Interviewer: The target is the Cupin type-2 domain-containing protein from Faecalibacillus intestinalis.

Target sequence: MFETEDEDLKYTLKWLVPNSQKNDMEPIIITLQPGGQYKEDKPHEGEEFGYVLTGSIFLHLGDKKNKVRKGESFYFKPRANHYISNPGKNEAKVVWVSTPPMF

Starting nanobody, numbered sequentially like the target: QVQLVESGGGLVQAGGSLRLSCAASGSISSFLFMGWYRQAPGKQRDFLAVIFSGGITEYADSVKGRFTISRDNAKNTAYLQMNSLKVEDTAVYYCAAVRLSRGIQTYWGQGTQVTVSS

Backbone model:
Amino acid sequence: MFETEDEDLKYTLKWLVPNSQKNDMEPIIITLQPGGQYKEDKPHEGEEFGYVLTGSIFLHLGDKKNKVRKGESFYFKPRANHYISNPGKNEAKVVWVSTPPMF
Amino acid sequence: QVQLVESGGGLVQAGGSLRLSCAASGSISSFLFMGWYRQAPGKQRDFLAVIFSGGITEYADSVKGRFTISRDNAKNTAYLQMNSLKVEDTAVYYCAAVRLSRGIQTYWGQGTQVTVSS
Repeated sequence: MFETEDEDLKYTLKWLVPNSQKNDMEPIIITLQPGGQYKEDKPHEGEEFGYVLTGSIFLHLGDKKNKVRKGESFYFKPRANHYISNPGKNEAKVVWVSTPPMF
Repeated sequence: QVQLVESGGGLVQAGGSLRLSCAASGSISSFLFMGWYRQAPGKQRDFLAVIFSGGITEYADSVKGRFTISRDNAKNTAYLQMNSLKVEDTAVYYCAAVRLSRGIQTYWGQGTQVTVSS
């Protein structure tokens, strides 16, 4: 089982498929603590989607900021800087998939 | 059209155990993941556990070490083993499944009641 955490950005990331670098898709589950966020990624080709298991997050895509709540999903083509954040009081857990693998 | 049916709920004393089952009307191998949620009276539906098609699991902090999610592809069933139950675990427990097919498709069961008495 492969996991990492980032104390400064307040997240824990778990890869859901071993050797996902060899695949077209890279599914992860990320846990964002209150005030946490993932690192901001630069534009790239491909597609990303996510599903919020618990809590709420904001999806940042360029200048757009969209709230995604538990039980909701998101999808985008990452043609702008992008990341997710949790400014709330509760942890958030998100299933997040990138094509190609970018995590 | 996928249907999920929960079973195994009931009344149990604190400290006891229950095993919930979630039978799917079709193959569960097509789901990206299956999970369990619960809703106590007057509360929002809360995430408990998830299992992915590859067998990786994740849990809410409140149930880590007490609850275990598993699946049986041959029986098209997911399970939630609940140990060391507390009165605060009293809720309706829901099975959920998510599939990618022309978008993200989420399926919910009707729920099964679990009541934990002191």

Designer: Every structure and binding outcome here comes from computation rather than experiment.

Interviewer: The first trial combines F33L and I104L. What is the predicted impact on binding strength?

Designer: It falls sharply, leaving no reliable pose. In the starting design, our baseline, CDR1's F33 rests on target Y51, L53 and V95, and CDR3's I104 on target F49 and S73. Leucine may fit these largely hydrophobic strand surfaces less well at either position.

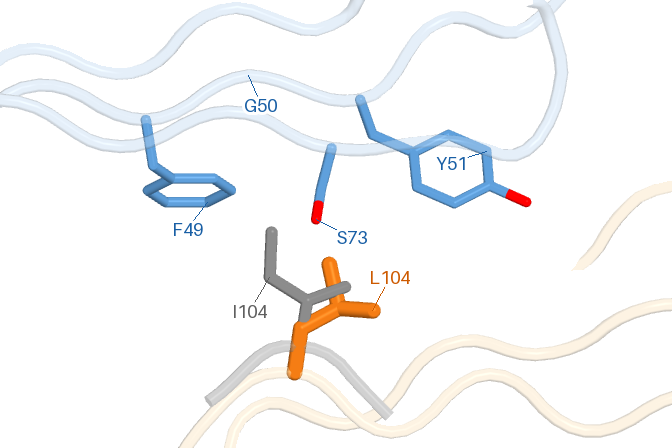
I104L overlaid on the baseline pose near target F49, Y51 and S73, with the old side chain gray, the new orange and target residues blue. In every panel, a dashed line is a polar contact in that particular model; the discussion ignores those that don't recur across predictions.

Interviewer: Is binding lost with I56N, R99E and T106D?

Designer: Yes, predicted binding declines steeply. CDR2's I56 packs against target K14 and L16, while in CDR3, R99 has no lasting contact and T106 grazes target Y51. Polar asparagine or the added negative charge could be responsible, but the new pose is too uncertain to tell.

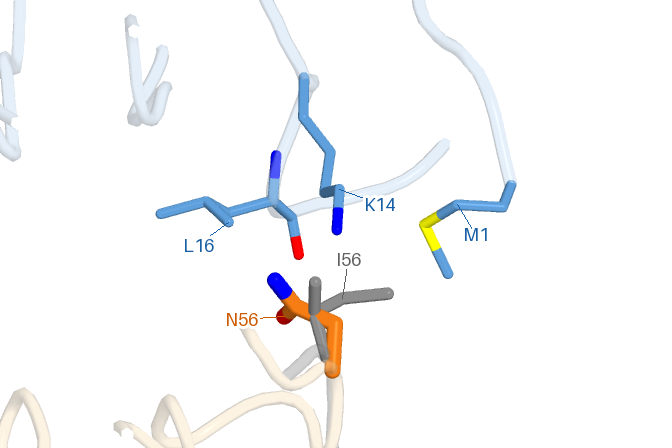
I56N overlaid on the baseline pose near target M1, K14 and L16.

Interviewer: Is the F52M, Y59Q variant expected to bind worse?

Designer: Yes, worse, with no dependable placement. In CDR2, F52 lies against target L16 and V95, and Y59 only brushes target K93. Exchanging a rigid ring for flexible methionine may loosen the packing, though Y59Q could contribute.

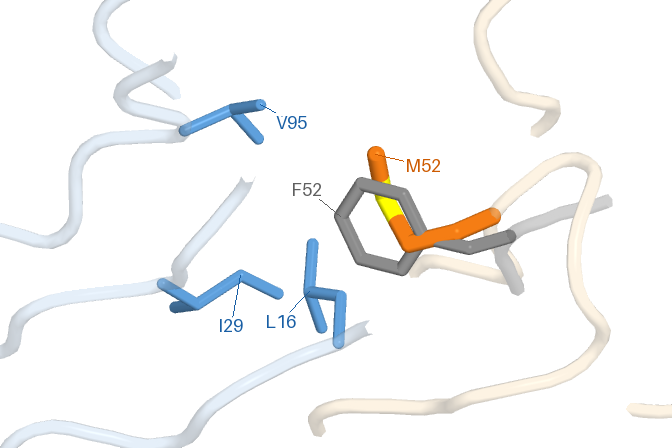
F52M beside target L16, I29 and V95.

Interviewer: Do I56S and E58L represent an improvement?

Designer: No, a large predicted regression, without a settled pose. CDR2's E58 forms salt bridges with target K14 and K93 and packs on I29. Leucine cannot pair with those lysines, and serine offers less hydrophobic surface than I56, so both losses may matter.

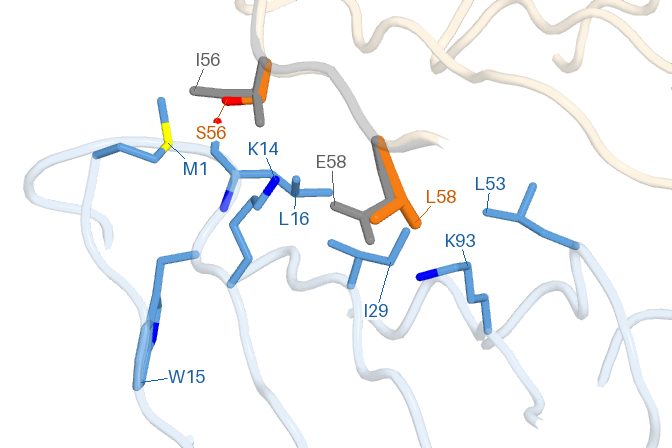
E58L and I56S overlaid on the baseline pose near target K14, L16, I29 and K93.

Interviewer: How do L32A and I56V affect binding?

Designer: Predicted strength drops heavily, and the placement becomes uncertain. CDR1's L32 leans on target F49, and binder I56 on target K14 and L16. Both replacements trim hydrophobic side chains, but alanine removes more, making it the likelier suspect.

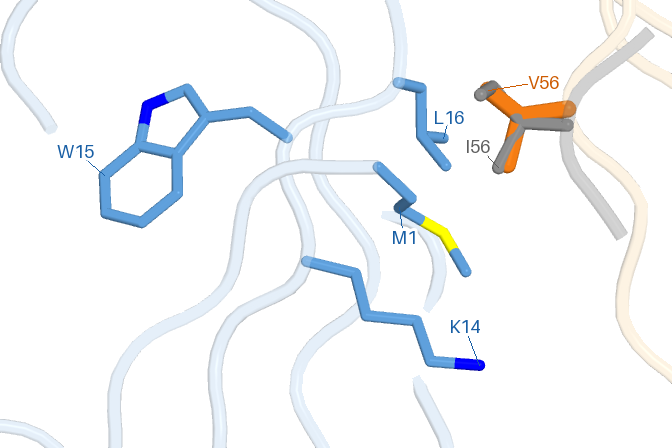
I56V beside target M1, K14, W15 and L16.

Interviewer: Do Y59G and V98T cost any binding?

Designer: Yes, it declines in the prediction, with no trustworthy pose. CDR3's V98 packs on target Y51, and threonine puts a hydroxyl into that nonpolar contact. Binder Y59 hardly meets the target, but glycine could loosen its backbone.

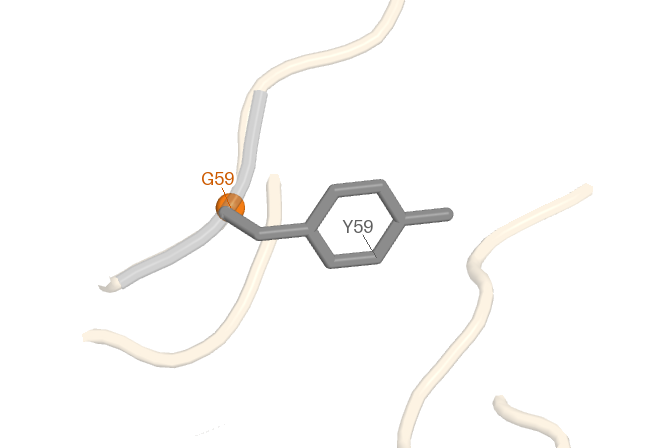
Y59G, with no target residue close enough to draw.

Interviewer: Would F33V with L100D bind worse?

Designer: Yes, far worse by prediction, and no clear pose emerges. Valine probably cannot span target Y51, L53 and V95 as binder F33 does. CDR3's L100 sits against target F49, whose ring is a poor partner for charged aspartate.

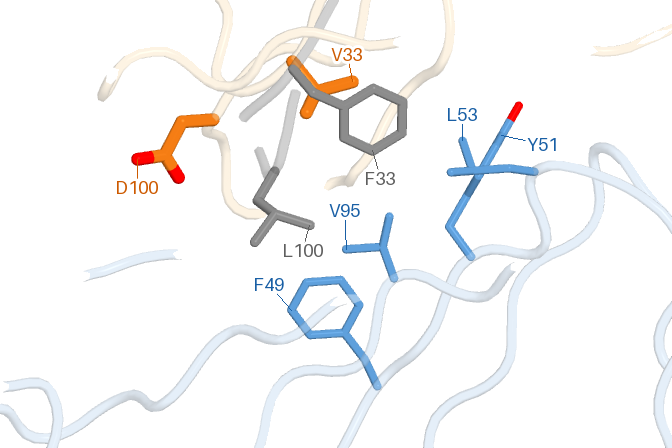
F33V and L100D overlaid on the baseline pose near target F49, Y51, L53 and V95.

Interviewer: Is F33G with F52K an improvement?

Designer: No, a major computed regression, lacking a reliable pose. Both binder rings touch target V95 and its hydrophobic neighbours. Glycine removes one side chain and lysine puts a charge in place of the other, plausibly undoing that packing.

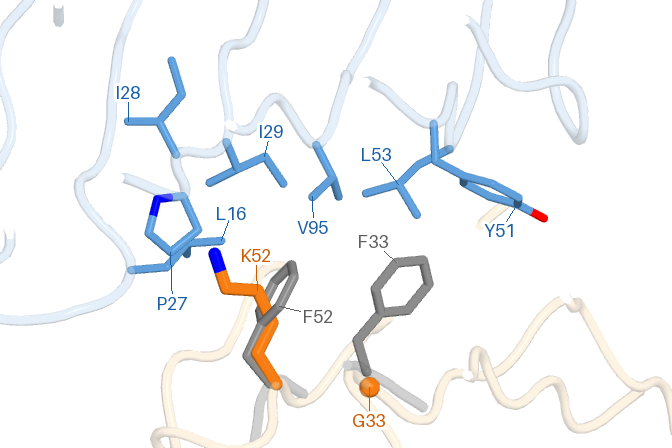
F52K and F33G overlaid on the baseline pose near target L16, Y51, L53 and V95.

Interviewer: What is the impact of M34I, I56G and T106A?

Designer: Expected binding weakens greatly, and the placement is unresolved. CDR1's M34 has no persistent target contact and binder T106 very little. Losing I56's packing on target K14 and L16 is the most direct explanation, though M34I could disturb the nanobody's core.

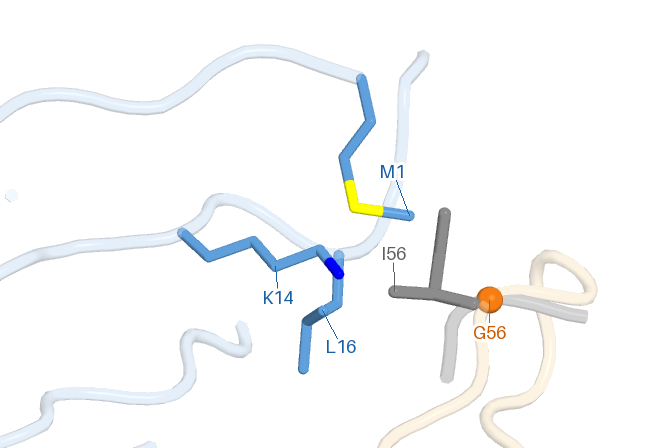
I56G beside target M1, K14 and L16.

Interviewer: Is binding lost with F33Y and I104L?

Designer: Yes, the predicted decline is large, with no firm pose. Tyrosine keeps the ring but adds a hydroxyl near target Y51, L53 and V95. However, I104L also appears in the first trial, so altered packing on target F49 and S73 could explain both results.

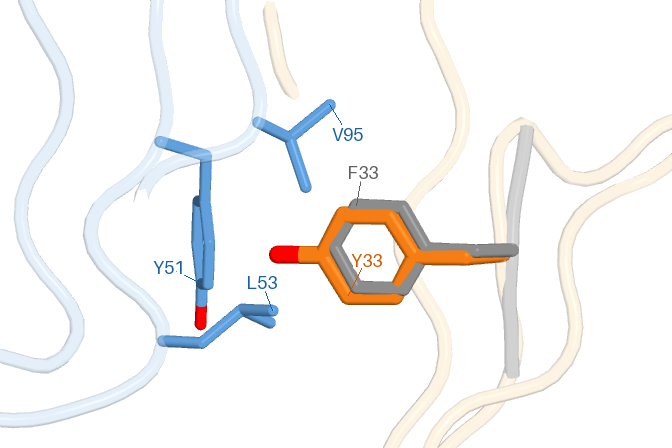
F33Y overlaid on the baseline pose near target Y51, L53 and V95.

Interviewer: Will T57D with L100Q bind worse?

Designer: Yes, much worse in the model, which cannot place it reliably. CDR2's T57 hydrogen-bonds to target K14 through its backbone, which aspartate could in principle preserve. I suspect polar glutamine suits target F49 less than leucine does, but neither replacement is isolated.

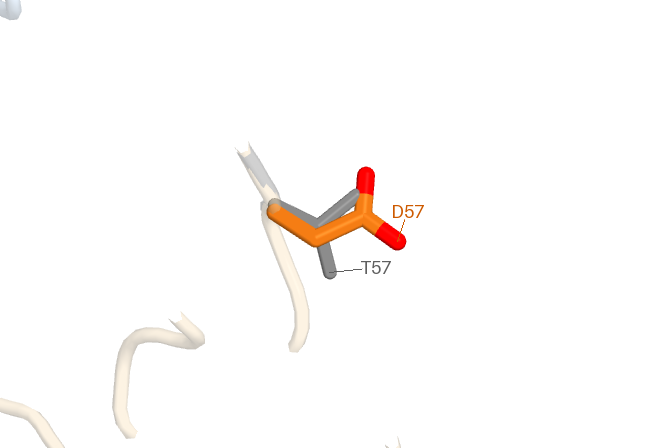
T57D, with no target residue close enough to draw.

Interviewer: Do Y59F and L100M improve binding?

Designer: No, predicted binding is about the same, so the baseline stays. Binder F59 skims target K93 as tyrosine does, and M100 keeps leucine's contact with target F49. This suggests position 100 accepts other hydrophobic shapes.

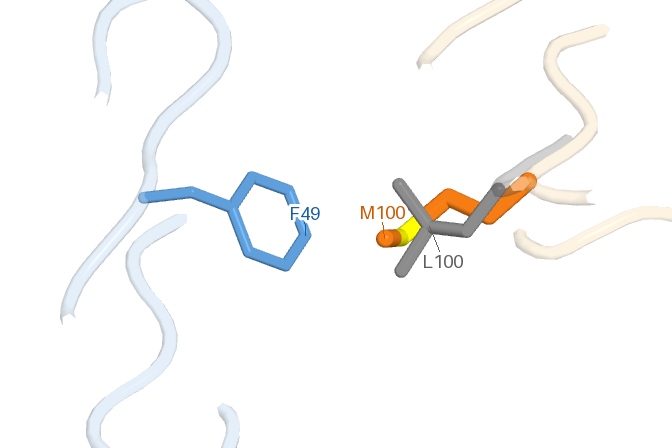
L100M beside target F49.

Interviewer: What do F52L and I56V do to binding strength?

Designer: Predicted strength increases, and both enter the baseline. Binder L52 trades target L16 and V95 for P27, I28 and I29. V56 keeps target K14 and L16 and adds M1, W15 and I29, while binder L32 gains target P27 and V97. The smaller side chains may let the loops settle closer. Evidently I56V is tolerable in this pairing, unlike with L32A.

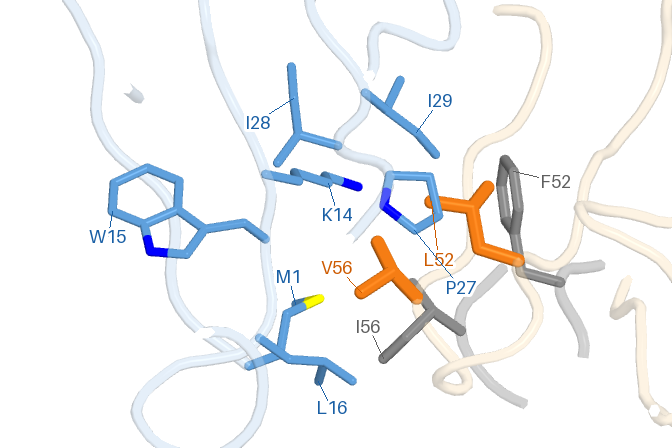
I56V and F52L beside target M1, K14, W15, L16, P27, I28 and I29.

Interviewer: Is binding lost with L32M, G54W and E58M?

Designer: Yes, predicted binding falls far below the new baseline, with no credible pose. Methionine removes binder E58's salt bridges to target K14 and K93 and its hydrogen bond to T31. M32 may also upset packing on target P27, F49 and V97, and tryptophan may crowd target L16, which CDR2's G54 just grazes.

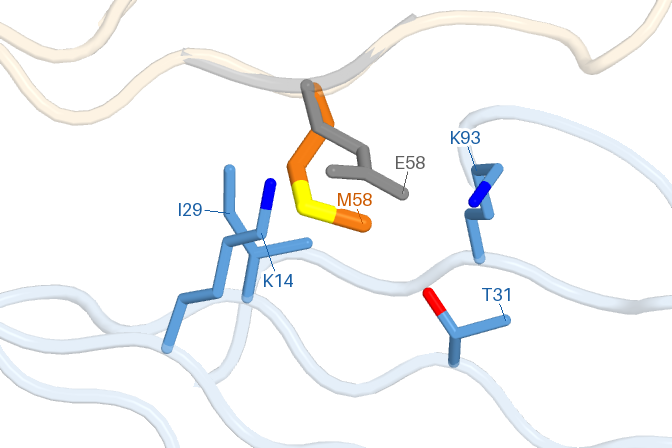
E58M overlaid on the baseline pose near target K14, I29, T31 and K93.

Interviewer: Is the L52I, G55R variant going to bind worse?

Designer: Yes, far worse by prediction, and its pose is doubtful. Isoleucine branches nearer the backbone and may not copy L52's fit on target P27, I28 and I29. Alternatively, arginine may strain CDR2 at G55, which lies at the fringe of target L16.

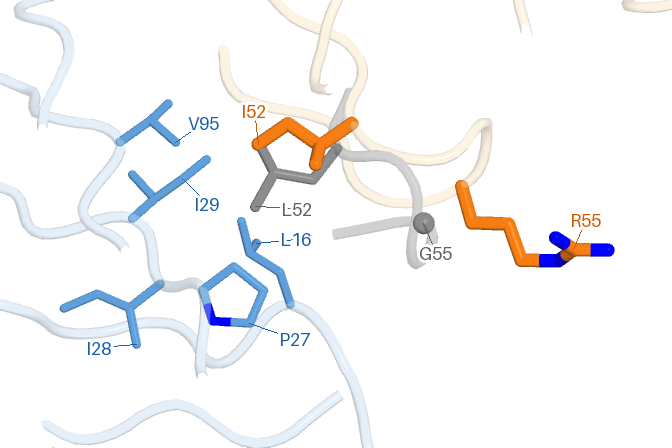
L52I and G55R beside target L16, P27, I28 and I29.

Interviewer: Do G54T and L100F represent an improvement?

Designer: Yes, a predicted improvement, and both are carried forward. Binder T54 packs on target L16 and P27, where glycine offers almost nothing. F100 keeps target F49 and reaches Y75, and binder L32 and L52 both gain target V95. The added packing probably helps, though the credit can't be divided.

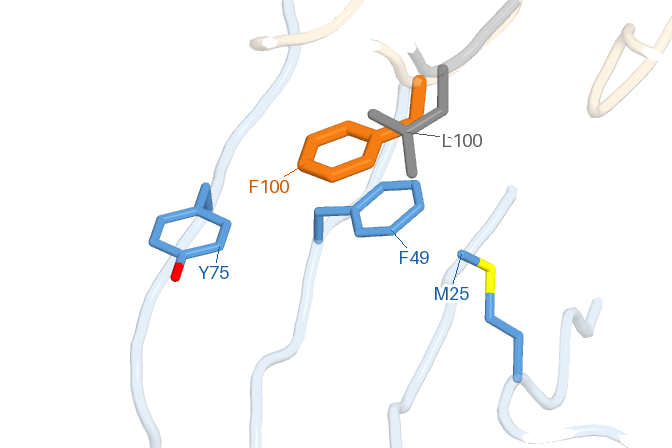
L100F beside target M25, F49 and Y75.

Interviewer: What is the impact of L32I, E58D and F100I?

Designer: Predicted binding strengthens, and all three are kept. The shorter D58 retains both salt bridges to target K14 and K93. Binder I100 holds target F49 and swaps Y75 for M25, while I32 keeps target P27 but loses F49, V95 and V97. These contacts don't explain the gain.

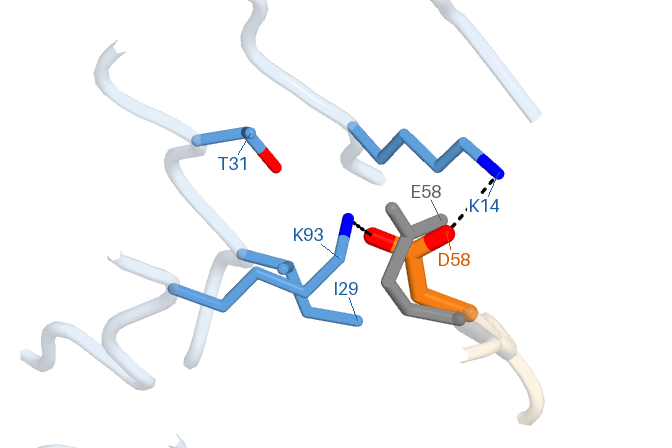
E58D beside target K14, I29, T31 and K93.

Interviewer: Which design is best overall?

Designer: That latest one, carrying L32I, F52L, G54T, I56V, E58D and L100I. It has a confidently modelled interface and is predicted to bind far better than the start.

Final sequence: QVQLVESGGGLVQAGGSLRLSCAASGSISSFIFMGWYRQAPGKQRDFLAVILSTGVTDYADSVKGRFTISRDNAKNTAYLQMNSLKVEDTAVYYCAAVRISRGIQTYWGQGTQVTVSS

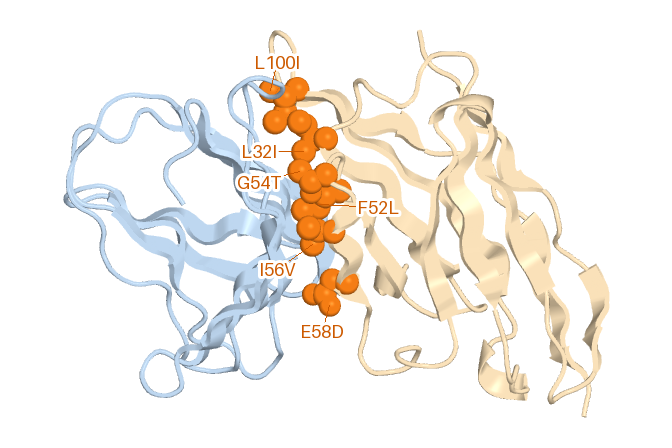
The final complex, with the target pale blue, the binder pale orange and side chains that differ from the start as orange spheres.

Interviewer: What does this target want from a binder?

Designer: The predictions favor hydrophobic cover for its strands, with an acid beside the lysines. Binder F33 covers target Y51, L53 and V95, V98 meets Y51, and I104 and a hydrophobic residue at 100 share target F49. Binder I32, L52, T54 and V56 form a compact layer over the area around target L16 and P27. Aspartate or glutamate at binder 58 pairs with target K14 and K93.

The unchanged framework contributes too: binder F47 packs on target L53, T54 and K93, Y37 hydrogen-bonds to target L53's backbone, and Q44 and R45 hydrogen-bond to target K70.

The predictions argue against removing the acid at binder 58, putting polar or charged side chains at 52, 56 or 100, or cutting 32 or 56 down to alanine or glycine. Even conservative replacements at 33 and 104 appear only in much weaker predicted binders. Since every trial combines replacements, these preferences remain inferences.